# A nanobody against the Aureispira chaperone Tir

The target was the molecular chaperone Tir from Aureispira, or possibly one domain of it. Its binding site combined a helical face, bearing both hydrophobic and acidic side chains, with a polar loop and nearby strands.

Target sequence: MLNYFEKVKSYLLDLGHEIVSEDAGEGMLLITDESKGLMNTMLDCEGEILVIEQHIINLDANQTEAYKRLLQINREVVHGAFVLNEDATKLLFRDTLQLSNLDSNELEGSLNALTIALVENTDELLGWAAKEPVA

Starting nanobody: DVQLVESGGGLVQAGGSLRLSCAASGFNFSLYILYWGRQAPGKGREWVSGITSNSDIIAYASSVKGRFTISRDNAKNTLYLQMNNLKPEDTALYYCARIRFSGGLFAYWGQGTQVTVSS

This is the structural model for those sequences.
Amino acid sequence: MLNYFEKVKSYLLDLGHEIVSEDAGEGMLLITDESKGLMNTMLDCEGEILVIEQHIINLDANQTEAYKRLLQINREVVHGAFVLNEDATKLLFRDTLQLSNLDSNELEGSLNALTIALVENTDELLGWAAKEPVA
Amino acid sequence: DVQLVESGGGLVQAGGSLRLSCAASGFNFSLYILYWGRQAPGKGREWVSGITSNSDIIAYASSVKGRFTISRDNAKNTLYLQMNNLKPEDTALYYCARIRFSGGLFAYWGQGTQVTVSS
Repeated sequence: MLNYFEKVKSYLLDLGHEIVSEDAGEGMLLITDESKGLMNTMLDCEGEILVIEQHIINLDANQTEAYKRLLQINREVVHGAFVLNEDATKLLFRDTLQLSNLDSNELEGSLNALTIALVENTDELLGWAAKEPVA
Repeated sequence: DVQLVESGGGLVQAGGSLRLSCAASGFNFSLYILYWGRQAPGKGREWVSGITSNSDIIAYASSVKGRFTISRDNAKNTLYLQMNNLKPEDTALYYCARIRFSGGLFAYWGQGTQVTVSS
């Protein structure tokens, strides 16, 4: 039986990431690395798929122009994309990888793409961020 | 107190070069992503280049790729921007910034240094 959780965990540790939470039964890991903009980044083994997801900002209801701009930005993102939660109150970044052939270079590449997306778009993200929790 | 102090700006002819510096204090410089941005008169801020804490990820705006080089010296708490083949459209106030992610996305900016490129 393949143990994808332990494979992903080993790669994260080899890459030097701090694991702040884990649930081996659910196949989930959380990492945080301020130096890379990784804040409670979820890595979730769902069958043969690794889901990598991070909450980026809460969205103000008056930020409708952000949706168009985020779709335009996503065309320039190499791995993953900015996405909305179901009620469009949160902006997330999400990528998916195949677990069966995953190596540490592929995992590193996906996490780096998240870092790059944050760095390149910080000013626009700051402009869209809600100052209060969305109810 | 977080402080970021830019220097090295000035007046230069098109095709020339400048090297900007950003001296940092009041925080552990080596732990943070930094970037250079710029703002031309009457225009919004434009992201120019960013660099991770250990310099393993570096990115540039398409308008400056191949002409500008970002670097950092963590021992000296200093961020640099080498600007070559400068163009009049590079005229702007250049500022460095530290990105904070914990507790919500936020950026700390310096006051900036003026770069003016004459034709």

All structures and outcomes described here were computed, and none was checked by experiment. Residues are numbered sequentially along each chain, not by an antibody scheme. Each mutant was compared with the parent sequence, meaning the best design up to that point.

## CDR2 and the polar loop

The edit S53->E replaced a binder serine that lay against target S35 and hydrogen-bonded to it. Predicted binding was essentially unchanged. Glutamate kept both contacts and added a salt bridge to target K36, which also bonded to binder N54. The cost of desolvating these groups may have offset their attraction.

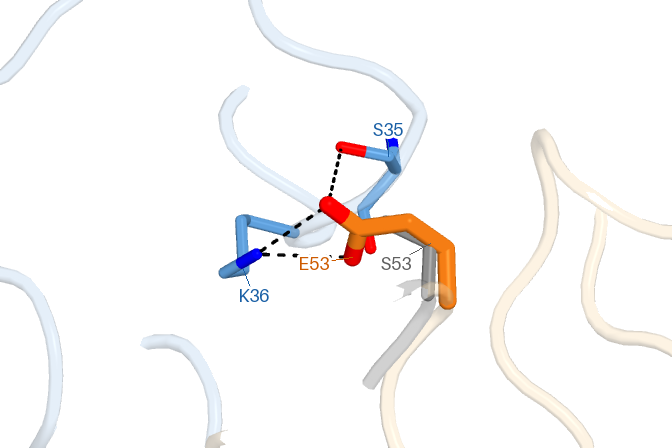
S53->E beside target S35 and K36, with the old side chain gray, the new one orange and target residues blue. These views use one predicted model apiece and draw its polar contacts as dashes; the text goes by what most predictions agree on, which may be fewer bonds.

S53->G removed the same side chain from its place against target S35. Computed binding went up, and this mutant became the parent sequence. Glycine formed a backbone-to-backbone hydrogen bond with S35, perhaps permitted by its flexibility. This apparently outweighed contacts lost by binder framework residues W47 and W109.

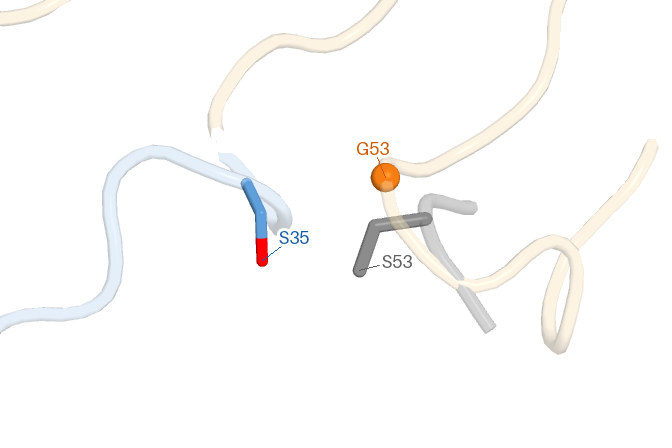
S53->G with target S35.

## CDR3 between helix and strands

Binder L105 rested on a hydrophobic patch formed by target I57, L125 and L126. The edit L105->F was computed to be unfavorable. Phenylalanine reached the same three residues, but binder S102 lost a hydrogen bond to target E34, suggesting that the ring was accommodated at some cost to the rest of CDR3.

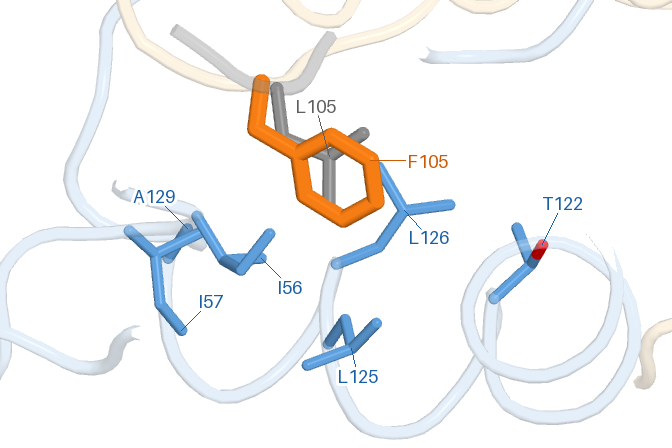
L105->F among target I57, L125, L126 and their neighbors.

L105->S put a small polar group on that same patch. Predicted binding was reduced. Serine only grazed the target, and binder F101 lost its contacts with target E34, G37 and M39. A new salt bridge from binder R100 to target E34 apparently could not replace the hydrophobic packing.

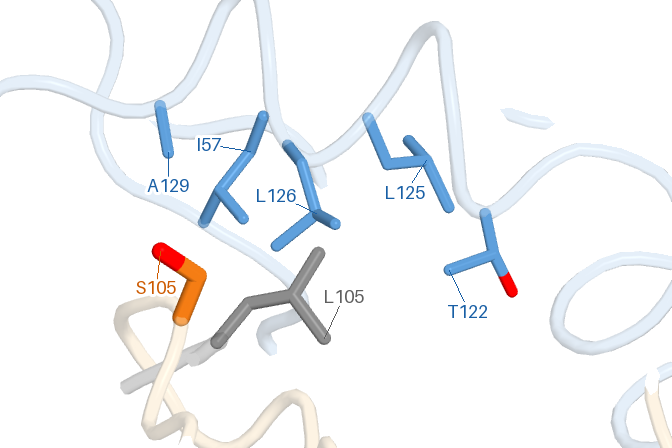
L105->S facing target I57, L125, L126 and A129.

F101->Y added a hydroxyl to a binder ring that touched target E34, G37, M39 and L118. The mutant was a poorer predicted binder. Tyrosine kept M39 and the backbone bond to E34, and hydrogen-bonded to target H55, but no longer packed against E34, G37 or L118. Satisfying the hydroxyl probably drew the ring from its seat.

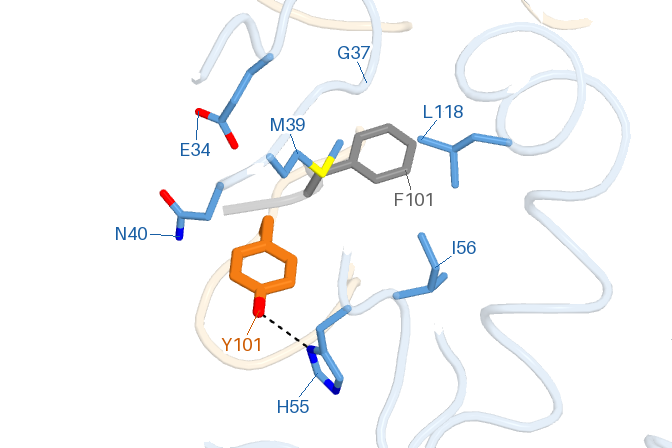
F101->Y with target E34, G37, M39, H55 and L118.

## CDR1 and CDR2 along the loop and helix

In CDR1, S30->G trimmed a serine that only brushed target S35. Computed binding stayed about level. Glycine made the same marginal contact, so this side chain probably contributed little.

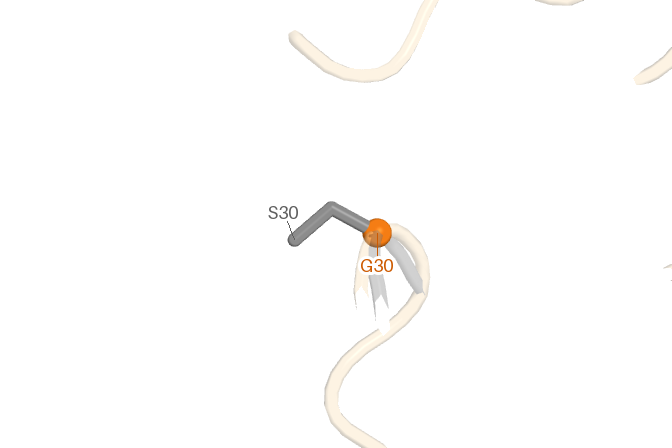
S30->G, with no target residue near enough to be drawn.

G50->W introduced a large ring in CDR2, where glycine had scarcely reached target V119. The edit was predicted to weaken binding. Tryptophan met target T115, I116, V119 and E120, hydrogen-bonding to the last, but binder G53 lost its backbone bond and binder Y35 and W47 lost some packing. The ring may have wedged the surfaces apart.

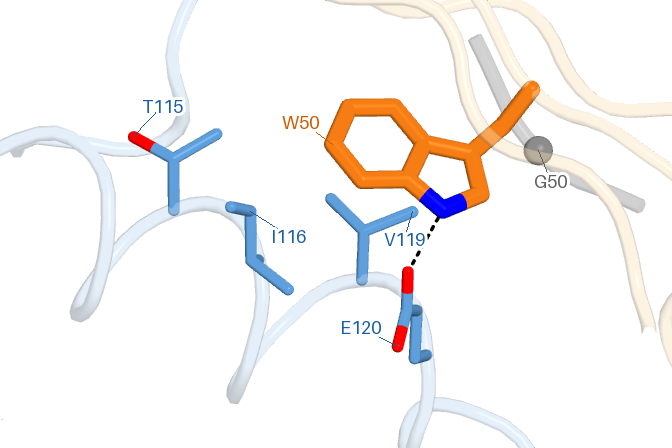
G50->W opposite target T115, I116, V119 and E120.

## The base of CDR3

I99->D placed a charge where the binder's isoleucine had leaned on target T122. Computed binding went down sharply. No reliable bound arrangement emerged, so new contacts could not be assigned. Burying a carboxylate near an already acidic helix was a plausible cause.

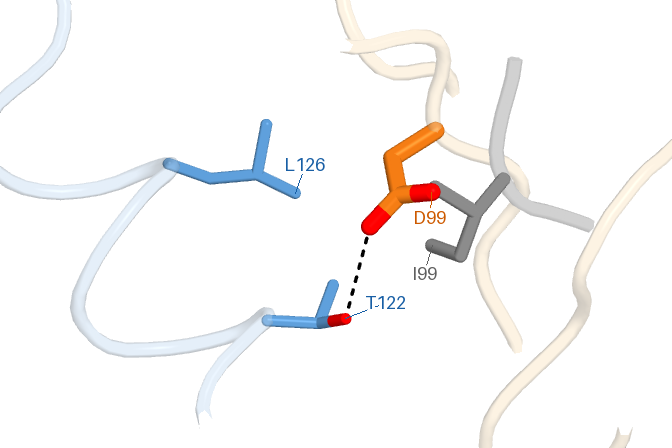
I99->D with target T122 and L126.

Binder F106 made only glancing contact with target L126 before the edit F106->S. Predicted binding was improved, and the edit joined G53 in the parent sequence. Serine remained just as peripheral, while binder framework residue R45 gained a salt bridge to target D123. Removing the ring may have let the nanobody settle differently on the helix.

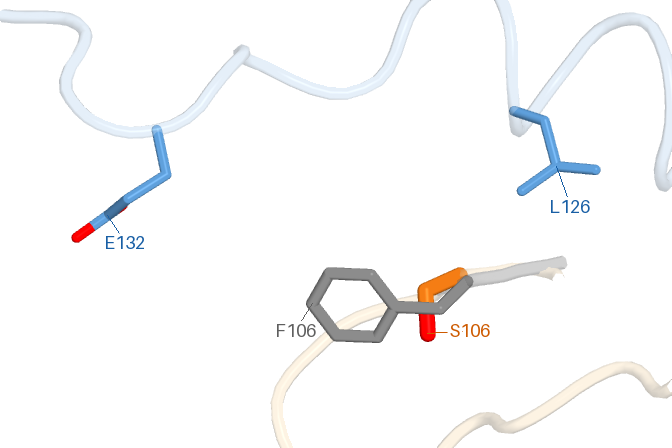
F106->S near target L126 and E132.

## Between target K36 and V119

T52->H enlarged a CDR2 residue that lightly touched target S35, K36, T115 and V119. This was computed to be strongly unfavorable. Histidine pressed against K36, T115 and V119, while binder I57 lost contact with T115 and the binder's R45 salt bridge disappeared. The space was probably too narrow for a ring.

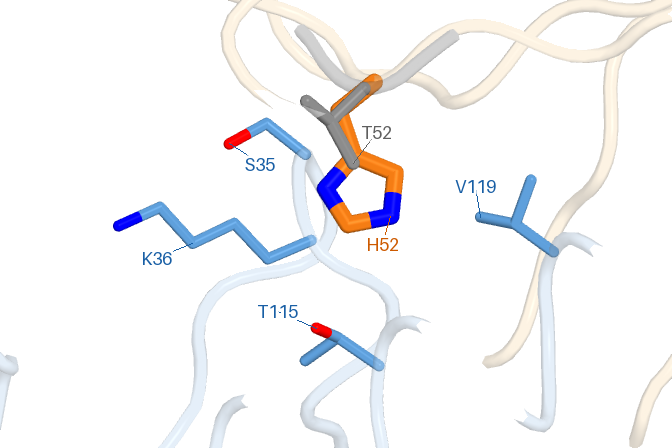
T52->H among target S35, K36, T115 and V119.

In CDR1, I33 lay against target S35, K36 and V119, spanning loop and helix. The edit I33->N gave a far poorer predicted binder. Asparagine only skimmed these residues, and binder Y35 switched its hydrogen bond from target D123 to T122. A polar amide was presumably a poor substitute for buried hydrocarbon.

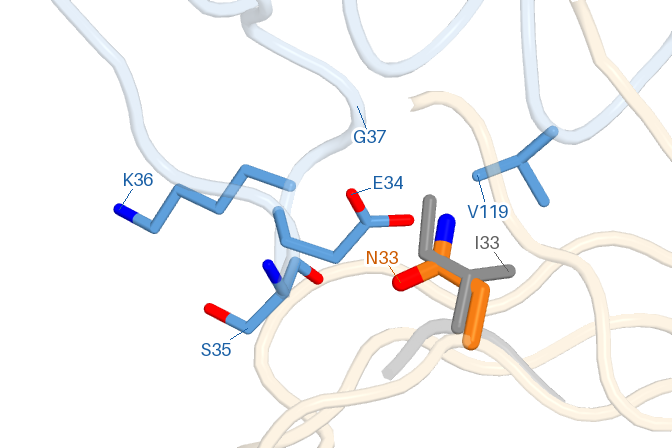
I33->N with target E34 to G37 and V119.

I33->V shortened the same bridging side chain by one carbon. Predicted binding was about the same. Valine retained close packing only with target K36, which suggested that a branched, nonpolar side chain mattered more here than the full reach of isoleucine.

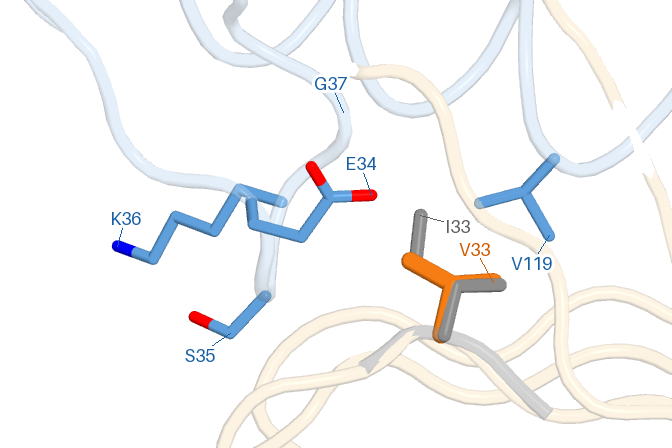
I33->V beside target S35, K36 and V119.

## Around the helical face and the loop

A107->I enlarged a CDR3 alanine that sat against target L126. Computed binding hardly moved. Isoleucine also reached target T122 and D123, but binder L105 lost target L125, and binder Y35 traded its bond to D123 for bonds to the helix backbone. Gains and losses seemed to cancel.

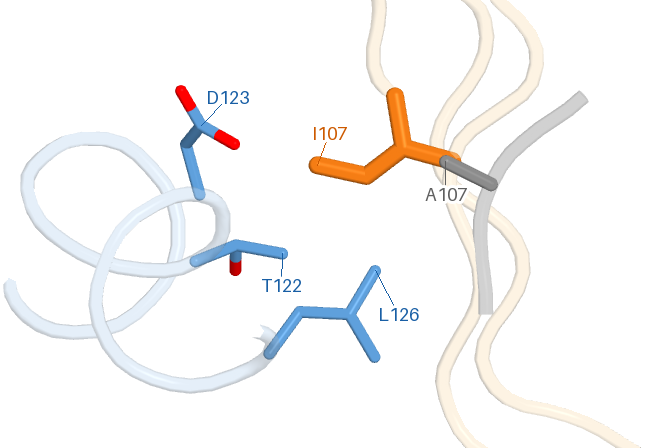
A107->I with target T122, D123 and L126.

L31->G removed the side chain of a CDR1 residue whose backbone hydrogen-bonded to that of target S35. The edit was predicted to strengthen binding and was carried into the parent sequence. The backbone bond persisted and no new contact appeared, so the contacts did not explain the gain. Glycine may have eased strain in CDR1.

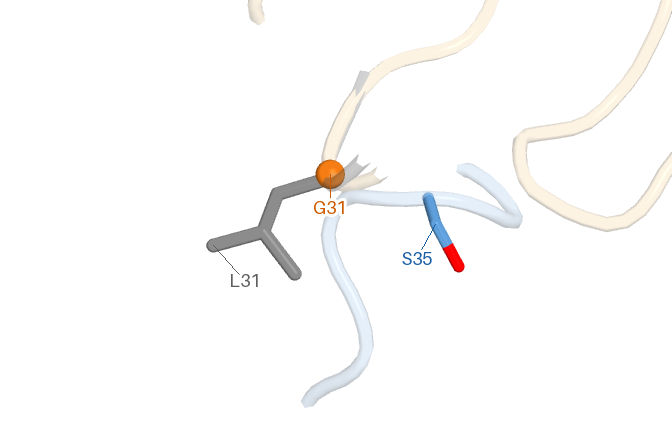
L31->G next to target S35.

In CDR2, binder I57 covered target N112, T115 and I116. With I57->H, predicted binding was effectively unchanged. Histidine covered the same residues, and this partly polar surface appeared to accept either side chain.

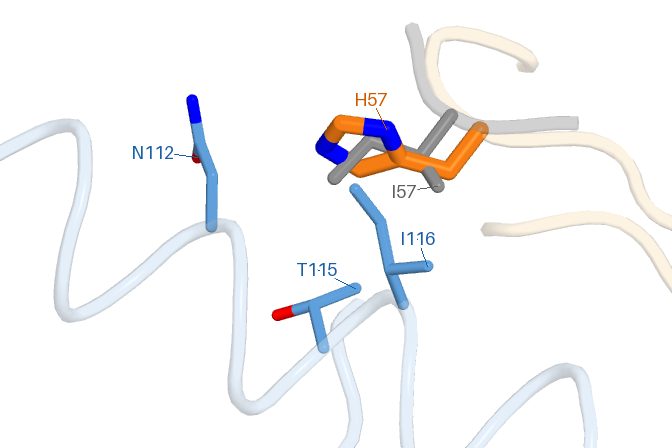
The binder edit I57->H against target N112, T115 and I116.

L105->Y replaced the CDR3 leucine lying on target I57, L125 and L126. Computed binding went down. Tyrosine touched target L126 and A129 but left the rest of the patch. Together with the phenylalanine and serine mutants, this pointed to a preference for leucine's size and aliphatic shape.

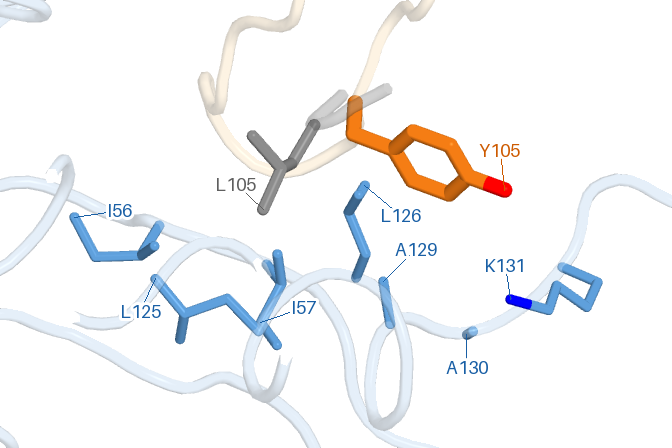
L105->Y with target I57, L125, L126 and A129.

## The interface as a whole

The best design combined S53->G, F106->S and L31->G. It was a far better predicted binder than the starting nanobody, and its interface was modelled with confidence.

Final nanobody: DVQLVESGGGLVQAGGSLRLSCAASGFNFSGYILYWGRQAPGKGREWVSGITGNSDIIAYASSVKGRFTISRDNAKNTLYLQMNNLKPEDTALYYCARIRFSGGLSAYWGQGTQVTVSS

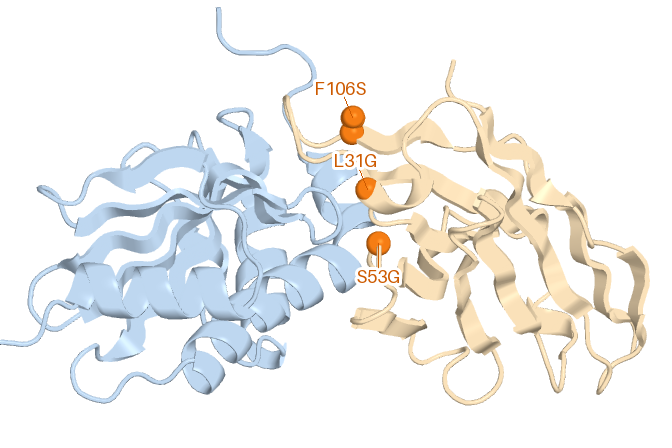
The final complex, with the target pale blue, the binder pale orange and the side chains that differ from the start as orange spheres.

The predictions favored a binder that met this target with closely fitted nonpolar side chains: isoleucine or valine at 33 beside target K36, isoleucine at 99 on target T122, phenylalanine at 101 against target M39 and L118, and leucine at 105 on target I57, L125 and L126. Polar contacts surrounded them. The backbones of binder G31 and G53 bonded to target S35, binder F101 and S102 to target E34, binder D56 to target K36, and binder Y35 and R45 to target D123.

Small residues were favored at binder positions 31, 53 and 106, while 30, 57 and 107 tolerated the replacements tried. The predictions argued against polar or charged substitutes at binder positions 33, 99 and 105, a hydroxyl on the ring at 101, and rings at 50, 52 or 105, even when the larger side chain made new contacts of its own.